# A nanobody against a Verrucomicrobiota OB domain

The target is an OB domain-containing protein from Verrucomicrobiota, and the sequence here may be just one of its domains. The site spans a face of β-strands and an adjoining loop, mixing aromatic and charged side chains.

Target sequence: MPNAARQDKVTAVSANTLTDIRNIRLKKAEALRAAGLNPYPSRSQRTHYVKPILEDFTKFDGQQVTVAGRLMSWRKQGALAFGHVQDQTGRIQLFLRRQLVQPTDAAVGNVGYNELNLLDLGDFIEATGKVVKTERGEISVLVEHLRLLTKAIRRG

Starting nanobody: QVQLVESGGGLVQAGGSLRLSCAASGRTSSIIAMGWFRQAQGKEREFVATIGLRSGRTYYTNSVKGRFTISRDDATNTVYLQMNSLKPEDTAIYYCAAAEFDFVTDNVSVDDFDYWGQGTQVTVSS

Structure prediction before any mutation:
């Protein structure tokens, strides 16, 4: 029963409400900097676009890829988290396990599992891991490394 | 709610075989994988084998590959663990487990499973 991923519950939109959301995202960028993470690193290490992976899963099954794009959905369920990253070609599920995601490491720009709450929809992210198909049939990246490329300050 | 009931444990001599059974009942339509874990005295519960109920794919911890086989009866929600060439180090309480949310078999852990049986003792004498 997923309920921790209500990331954008705006029941009444006003200038003050939108300003509050922006201020929360700015505080998250400040918290990332306090943890030693650059919320705006300069380069992506993308190796693959999303659509080719989706179109030929059997070719990529088990292969390590790095995909990059906007975070379009985000849901955390204890030691598991699910999301989607969208690039210019398509959208792919990210599947994250706490024990597999590398910890926060400022030297390489990794965002660890415990810092996932600092991400927001619309952030540009990079995810590295194996291409898998889940038991429910979703073609996904089983994430080992997650990097924040650009923090989205506006709600996306 | 899902209930899991194990059976088939017991005492066996090294080199022998046992077959464990696990029957699932209740709201079983939500279950997507079942598996077996074991816990030896003084140790943490460890993964043994799992089977995906949609894919039929099976996975095993390295120490049991080639000796243990997990299978299911497609007509029932019953999963089996055939244990051959048993060794004294296989002695443990064996637990059936079931997963409800999504599941990927790499680095299987107790946290992936939502329902657990009561356990059945397997003792392998030398």
């Amino acid at each position: 029963m997923p309920n921790a991923a209500r990331q954008d519950k705006v029941t009444a939109v006003s200038a003050n409400t939108l300003t509050d959301i922006r201020n929360i995202r700015l505080k998250k960028a400040e918290a990332l900097r306090a943890a030693g993470l650059n919320p705006y690193p300069s380069r992506s290490q993308r190796t693959h676009y999303v659509k080719p992976i989706l179109e030929d899963f059997t070719k990529f099954d088990g292969q390590q890829v790095t995909v990059a794009g906007r975070l379009m959905s985000w849901r955390k369920q204890g030691a598991l988290a699910f999301g989607h990253v969208q690039d210019q070609t398509g959208r792919i599920q990210l599947f994250l396990r706490r024990q597999l995601v590398q910890p926060t490491d400022a030297a390489v720009g990794n965002v660890g599992y415990n810092e996932l709450n600092l991400l927001d929809l619309g952030d540009f992210i990079e995810a590295t891991g194996k291409v898998v198909k889940t038991e429910r049939g979703e073609i996904s990246v089983l994430v080992e490394h997650l990097r924040l490329l650009t923090k989205a300050i506006r709600r996306g | 709610q899902v209930q899991l009931v194990e059976s088939g444990g017991g005492l066996v001599q090294a080199g022998g075989s046992l077959r464990l059974s696990c029957a699932a009942s209740g709201r079983t339509s939500s279950i997507i994988a079942m598996g077996w874990f074991r816990q030896a005295q003084g140790k943490e519960r460890e993964f043994v084998a799992t089977i995906g109920l949609r894919s039929g794919r099976t996975y095993y911890t390295n120490s049991v590959k080639g000796r243990f086989t997990i299978s299911r009866d497609d007509a029932t929600n019953t999963v089996y663990l055939q244990m051959n060439s048993l060794k004294p180090e296989d002695t443990a309480i064996y637990y059936c487990a079931a997963a409800e949310f999504d599941f990927v078999t790499d680095n299987v852990s107790v946290d992936d499973f939502d329902y657990w049986g009561q356990g059945t003792q397997v003792t392998v004498s030398s």

All structures and outcomes here come from computation, and none has been measured. Numbering runs sequentially along each chain, without an antibody scheme.

The nanobody's CDR1 and CDR2 meet the target's loop at Glu135 and Arg136, while CDR3 runs from that loop across the strands to Arg97. Each mutant is built from and compared with the parent, the best nanobody so far.

## CDR3 and the Glu135 loop

The first mutant changes phenylalanine 103 to histidine and valine 104 to glutamate. Phe103 pairs backbones with the target's Glu135, and Val104 rests on the target's Phe95, Val132 and Thr134. The mutant is predicted to be a severely compromised binder, with no reliable docking. Burying a charge on that largely nonpolar patch is a plausible cause, though the edits cannot be separated.

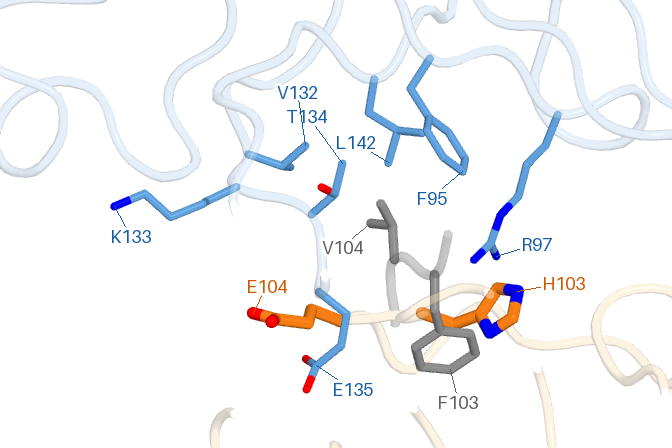
Histidine 103 and glutamate 104 on the parent's pose near target Phe95, Val132 and Glu135, with old side chains gray, new ones orange and target residues blue. Only one of the repeated predictions is pictured each time, with dashes for its possible hydrogen bonds; the text follows the consensus of the predictions, so the two can differ.

Next come phenylalanine 101 to leucine and aspartate 102 to lysine. Phe101 leans on the target's Gln77. Asp102 nestles against the target's Phe82, Thr134 and Arg136, hydrogen bonding to Thr134 and the loop backbone. With both edits, the binder is expected to fall far short of the parent. No convincing complex forms, perhaps because lysine cannot accept the hydrogen bonds that aspartate does.

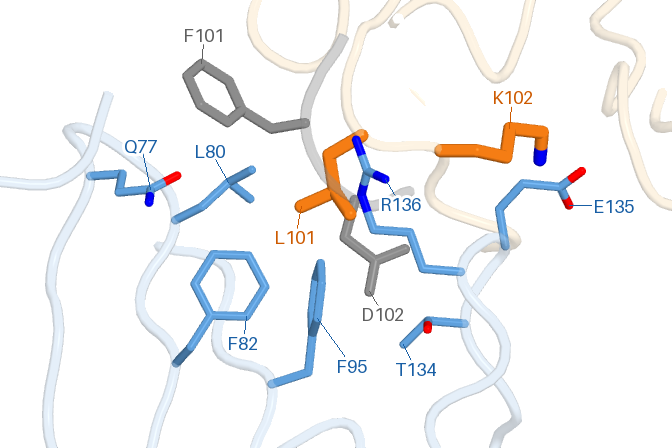
Leucine 101 and lysine 102 on the parent's pose, with target Gln77, Phe82 and Arg136.

Glycine 52 to tyrosine alters a CDR2 residue that only grazes the target's Glu135. The modelled interface becomes much weaker, and the binder's placement is uncertain. A large ring may crowd the loops or disturb a conformation that needs glycine.

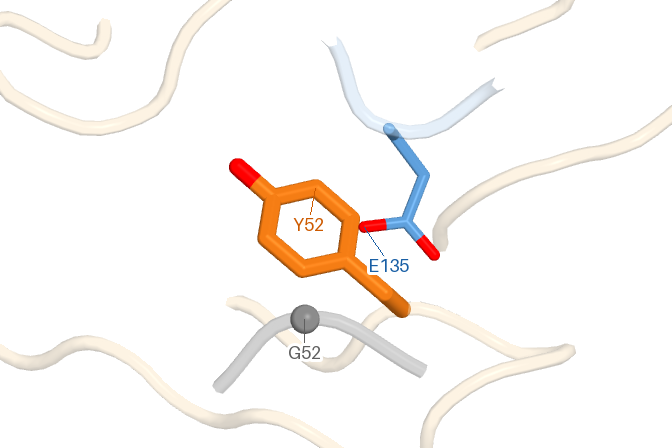
Glycine 52 to tyrosine, beside target Glu135.

Isoleucine 32 to phenylalanine is paired with aspartate 106 to lysine. Ile32, in CDR1, lies against the target's Glu135 and Arg136, while Asp106 forms a salt bridge with the target's Lys130 and contacts Arg97 and Leu142. The mutant loses on predicted affinity and has no dependable pose. Lysine facing lysine could be repulsive, but the added bulk at 32 may also matter.

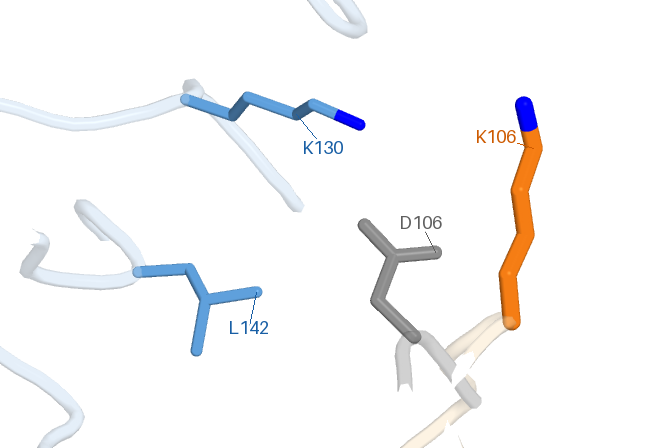
Aspartate 106 to lysine on the parent's pose, with target Lys130 and Leu142.

Phenylalanine 101 to serine removes the ring that leans on the target's Gln77. The predicted interaction is greatly strengthened, and this mutant becomes the parent. Serine only brushes the target's Gln77 and Leu80, and the binder's Leu53 and Asp102 lose hydrogen bonds to Glu135. These contacts do not explain the gain; a bulky hydrophobic group may simply suit this polar edge poorly.

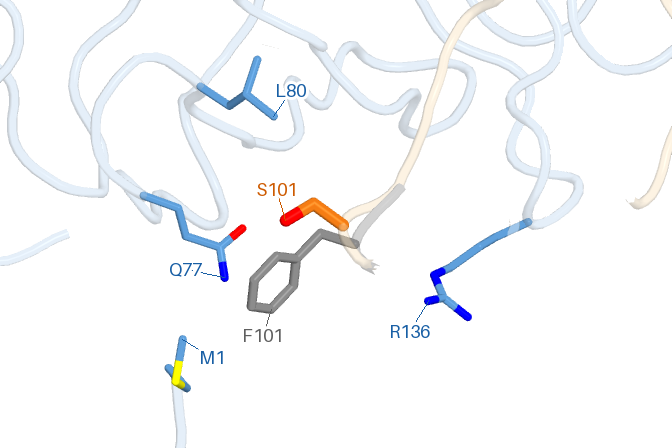
Phenylalanine 101 to serine, with target Gln77, Leu80 and Arg136.

## CDR3 across the strand face

Phenylalanine 103 to tyrosine comes with asparagine 107 to aspartate. Phe103 lies along the target's Glu135, backbone to backbone, and the backbone of Asn107 hydrogen bonds to the target's Arg97 and Gln99. The mutant behaves as an improved binder in the prediction, and both edits are carried forward. Tyr103 adds a hydrogen bond to Glu135, and Asp107 forms salt bridges with the target's Arg97 and Lys130. In CDR2, Arg57 gains a bond to the Glu135 backbone as Arg54 and Ser55 lose backbone bonds. Either edit could be responsible.

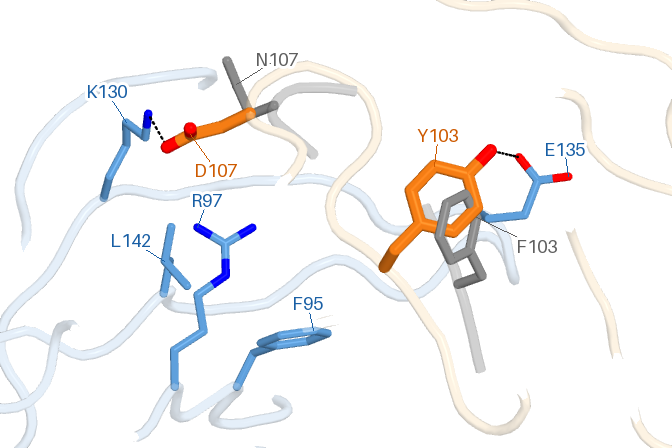
Tyrosine 103 and aspartate 107 with target Arg97, Lys130 and Glu135, the old binder laid onto the new pose.

Valine 104 to isoleucine adds one carbon to the side chain resting on the target's Phe95 and Val132. The binder is predicted to underperform the parent. Isoleucine keeps those contacts and reaches the target's Leu142, but the binder's Asp112 comes off Phe95. The patch seems to have little spare room.

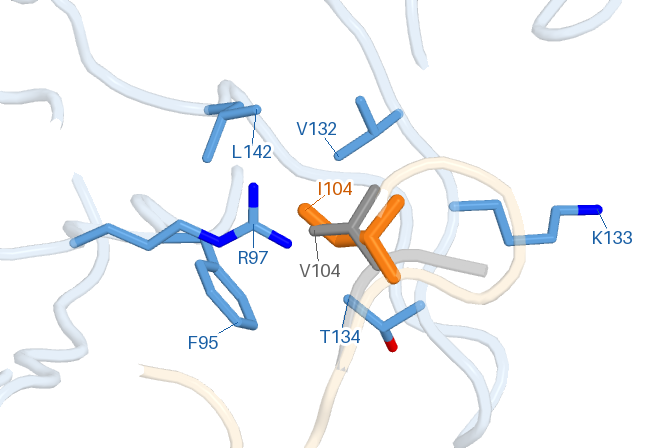
Valine 104 to isoleucine, with target Phe95, Val132 and Leu142.

Aspartate 114 to tyrosine changes a residue with only a glancing contact to the target's Gln77. The computed interface becomes far weaker. Tyrosine finds no lasting partner on the target, and the binder's Arg57 loses its bond to the Glu135 backbone. The contacts hardly account for so large a loss, so Asp114 may help shape CDR3 or supply useful charge.

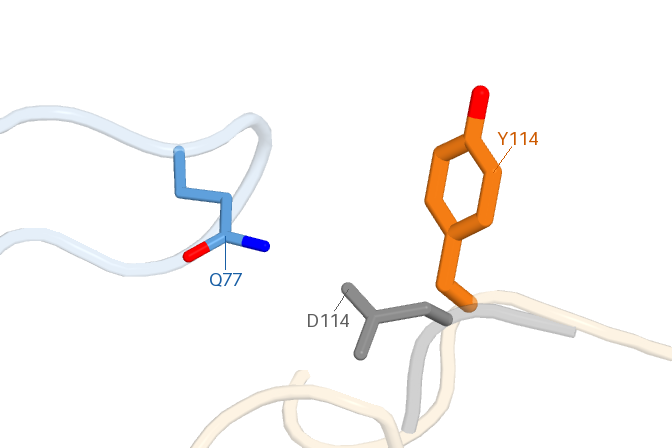
Aspartate 114 to tyrosine, near target Gln77.

Aspartate 107 to isoleucine replaces the acid bridging the target's Arg97 and Lys130. The mutant loses heavily on predicted affinity. Isoleucine keeps the backbone bond to Arg97 and nestles against the target's Arg97, Leu100 and Leu142, while CDR2 rearranges its bonds to Glu135. Hydrophobic contact appears to be a poor exchange for charge pairing here.

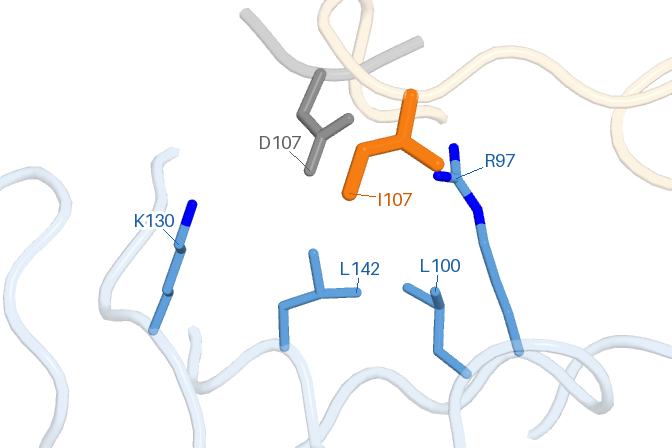
Aspartate 107 to isoleucine, with target Arg97, Leu100, Lys130 and Leu142.

## The acidic stretch of CDR3

Aspartate 102 to serine is combined with aspartate 114 to isoleucine. Asp102 holds the target's Thr134 and loop backbone, whereas Asp114 just skims the target's Gln77. The modelled interaction is greatly weakened, with no trustworthy binding mode. Serine is probably too short to replace the carboxylate's bonds, but position 114 is also sensitive on its own.

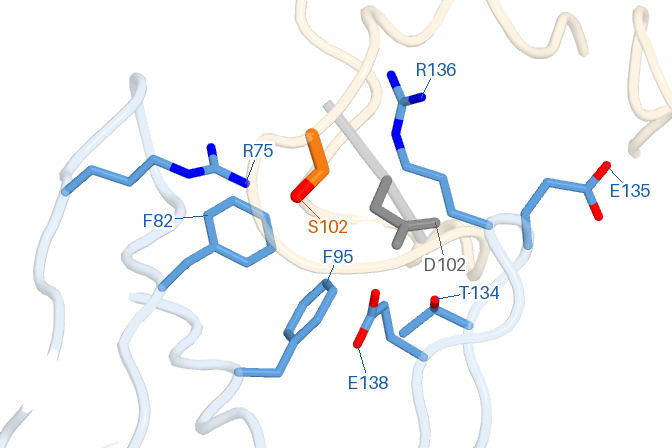
Aspartate 102 to serine on the parent's pose, with target Phe82, Thr134, Glu135 and Arg136.

Aspartate 107 to asparagine restores the starting residue opposite the target's Arg97 and Lys130, leaving the binder's Tyr103 in place. The prediction is a compromised binder. The backbone bond survives, but the salt bridges vanish and the binder's Asp112 leaves the target's Phe95. Since the two side chains are almost the same shape, this points to the charge of Asp107 as a real contributor to the earlier paired gain.

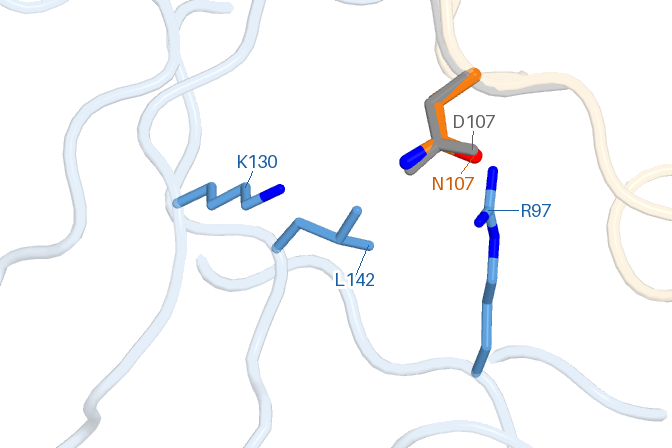
Aspartate 107 to asparagine, with target Arg97, Lys130 and Leu142.

Aspartate 102 to threonine accompanies aspartate 112 to serine. Asp102 bonds to the target's loop, and Asp112 lies on the target's Phe95 while forming a salt bridge with Arg97. The binder is expected to trail the parent badly, and it settles into no clear position. Each edit removes an acid near a target arginine, so either could explain the loss.

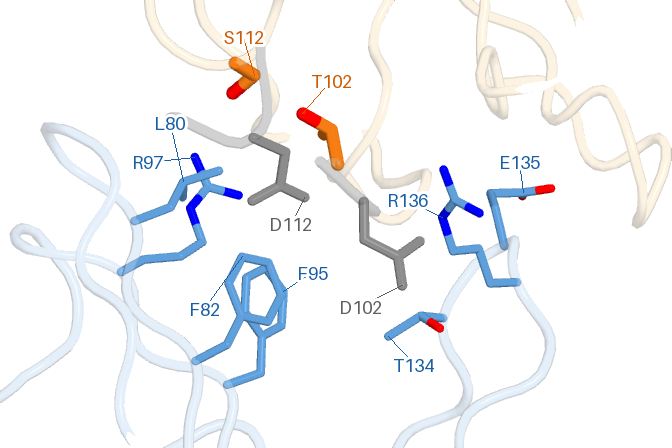
Threonine 102 and serine 112, with target Phe95, Arg97, Thr134 and Arg136.

Serine 109 to glycine strips away a small side chain that sits against the target's Arg97. The predicted interface becomes much weaker. Glycine keeps only a faint contact with Arg97. That is a small change for such an effect, and extra flexibility in CDR3 may be involved.

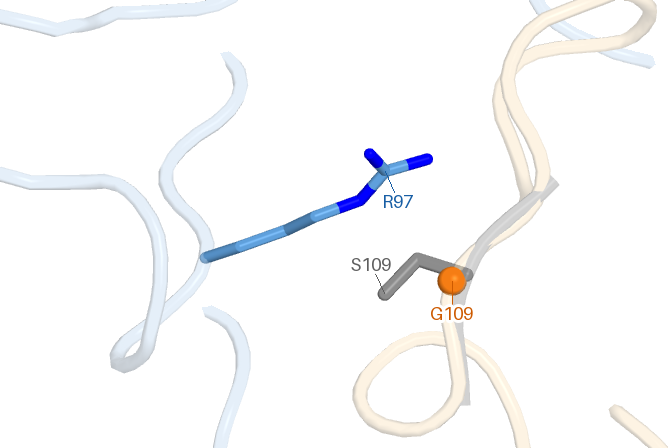
Serine 109 to glycine, beside target Arg97.

## Around Gln77, Phe82 and Glu135

Serine 101 to glutamate lengthens a residue that, in this parent, hydrogen bonds to the target's Gln77, touches Phe82 and bonds through its backbone to Arg136. The mutant wins on predicted affinity and becomes the parent. Glutamate keeps these contacts and reaches the target's Arg75 to form a salt bridge. That added charge pair likely outweighs the contacts lost by the binder's Ile32 and Asp111.

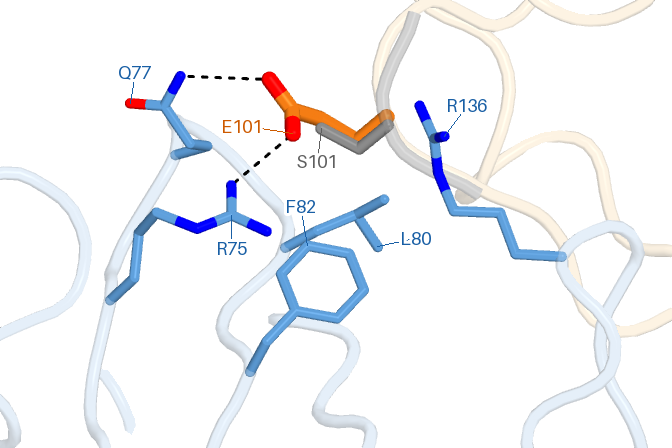
Serine 101 to glutamate, with target Arg75, Gln77, Phe82 and Arg136.

Aspartate 102 to arginine is a lone edit to the residue tucked against the target's Phe82, Thr134 and Arg136. The computed interaction is sharply weakened. The binder shifts, Arg102 retains only a backbone pairing with the target's Glu135, and the binder's Tyr103 loses its own pairing there. A short carboxylate seems necessary to keep CDR3 aligned with the loop, consistent with the paired edits at 102.

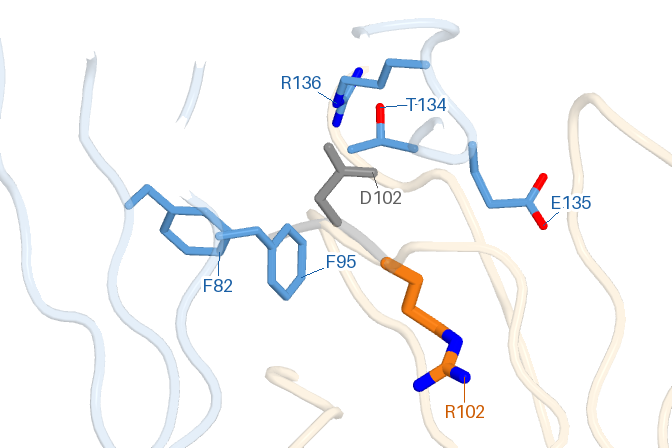
Aspartate 102 to arginine, with target Phe82, Thr134, Glu135 and Arg136.

Arginine 57 to serine is paired with aspartate 102 to tyrosine. Arg57 makes a salt bridge with the target's Glu135 and bonds to its backbone, while Asp102 grips the same loop. The mutant is modelled as a severely compromised binder. Ser57 has no consistent target contact, and the binder again shifts, with Tyr102 taking over the backbone pairing from Tyr103. The resemblance to the previous mutant implicates position 102, although losing Arg57 may add to the cost.

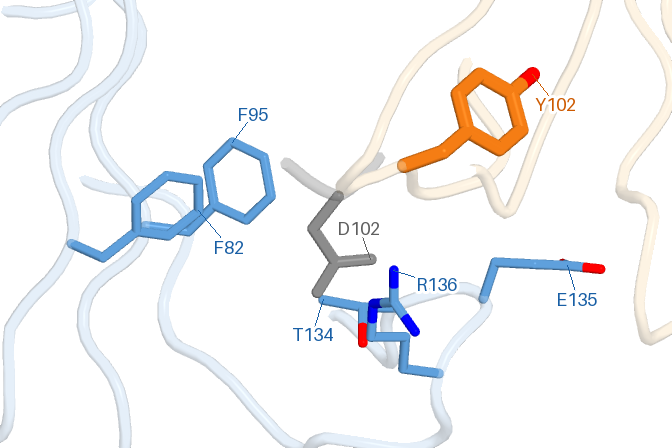
Aspartate 102 to tyrosine, with target Phe82, Thr134, Glu135 and Arg136.

Serine 55 to leucine comes with aspartate 112 to threonine. Ser55 hydrogen bonds to the target's Glu135, and Asp112 contacts the target's Phe95 and pairs with Arg97. The binder is predicted to do far worse than the parent. Leucine scarcely reaches Glu135, threonine makes no stable contact, and the binder's Thr105 loses its bonds to the target's Lys133 backbone. Both edits remove polar partners, and their shares of the loss are unknown.

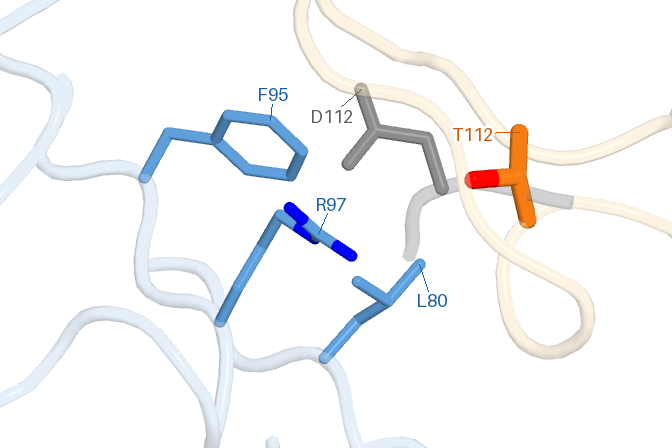
Aspartate 112 to threonine, with target Leu80, Phe95 and Arg97.

## The whole interface

The best design carries phenylalanine 101 to glutamate, by way of serine, phenylalanine 103 to tyrosine and asparagine 107 to aspartate. It is predicted to bind far better than the starting nanobody, with a confidently modelled interface.

Final nanobody: QVQLVESGGGLVQAGGSLRLSCAASGRTSSIIAMGWFRQAQGKEREFVATIGLRSGRTYYTNSVKGRFTISRDDATNTVYLQMNSLKPEDTAIYYCAAAEEDYVTDDVSVDDFDYWGQGTQVTVSS

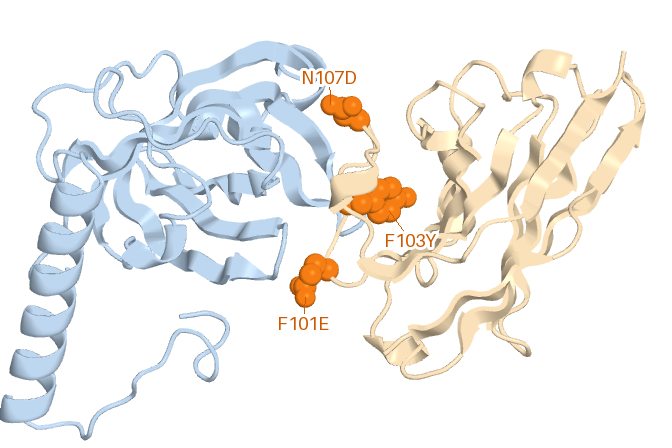
The final complex, with the target pale blue, the binder pale orange and the side chains that differ from the start as orange spheres.

The predictions favor an acidic CDR3 matched to the target's basic residues. The binder's Glu101 pairs with target Arg75, Asp107 with Lys130 and Asp112 with Arg97, though position 112 is only tested alongside other edits. Asp102 appears central, bonding to the target's Thr134 and loop backbone, and every mutant that replaces it fares far worse.

Between these charges, the predictions favor the compact Val104 on the target's Phe95 and Val132, with the binder's Tyr103 and Thr105 pairing backbones with target Glu135 and Lys133. The binder's Ser55, Arg57 and Tyr103 give Glu135 polar partners, although none has its benefit isolated.

They disfavor a positive charge at binder position 102, a neutral residue at 107, phenylalanine at 101 and extra bulk at 52 or 104. Gly52, Ser109 and Asp114 are worth keeping despite their sparse contacts, since a single edit at each brings a large predicted loss.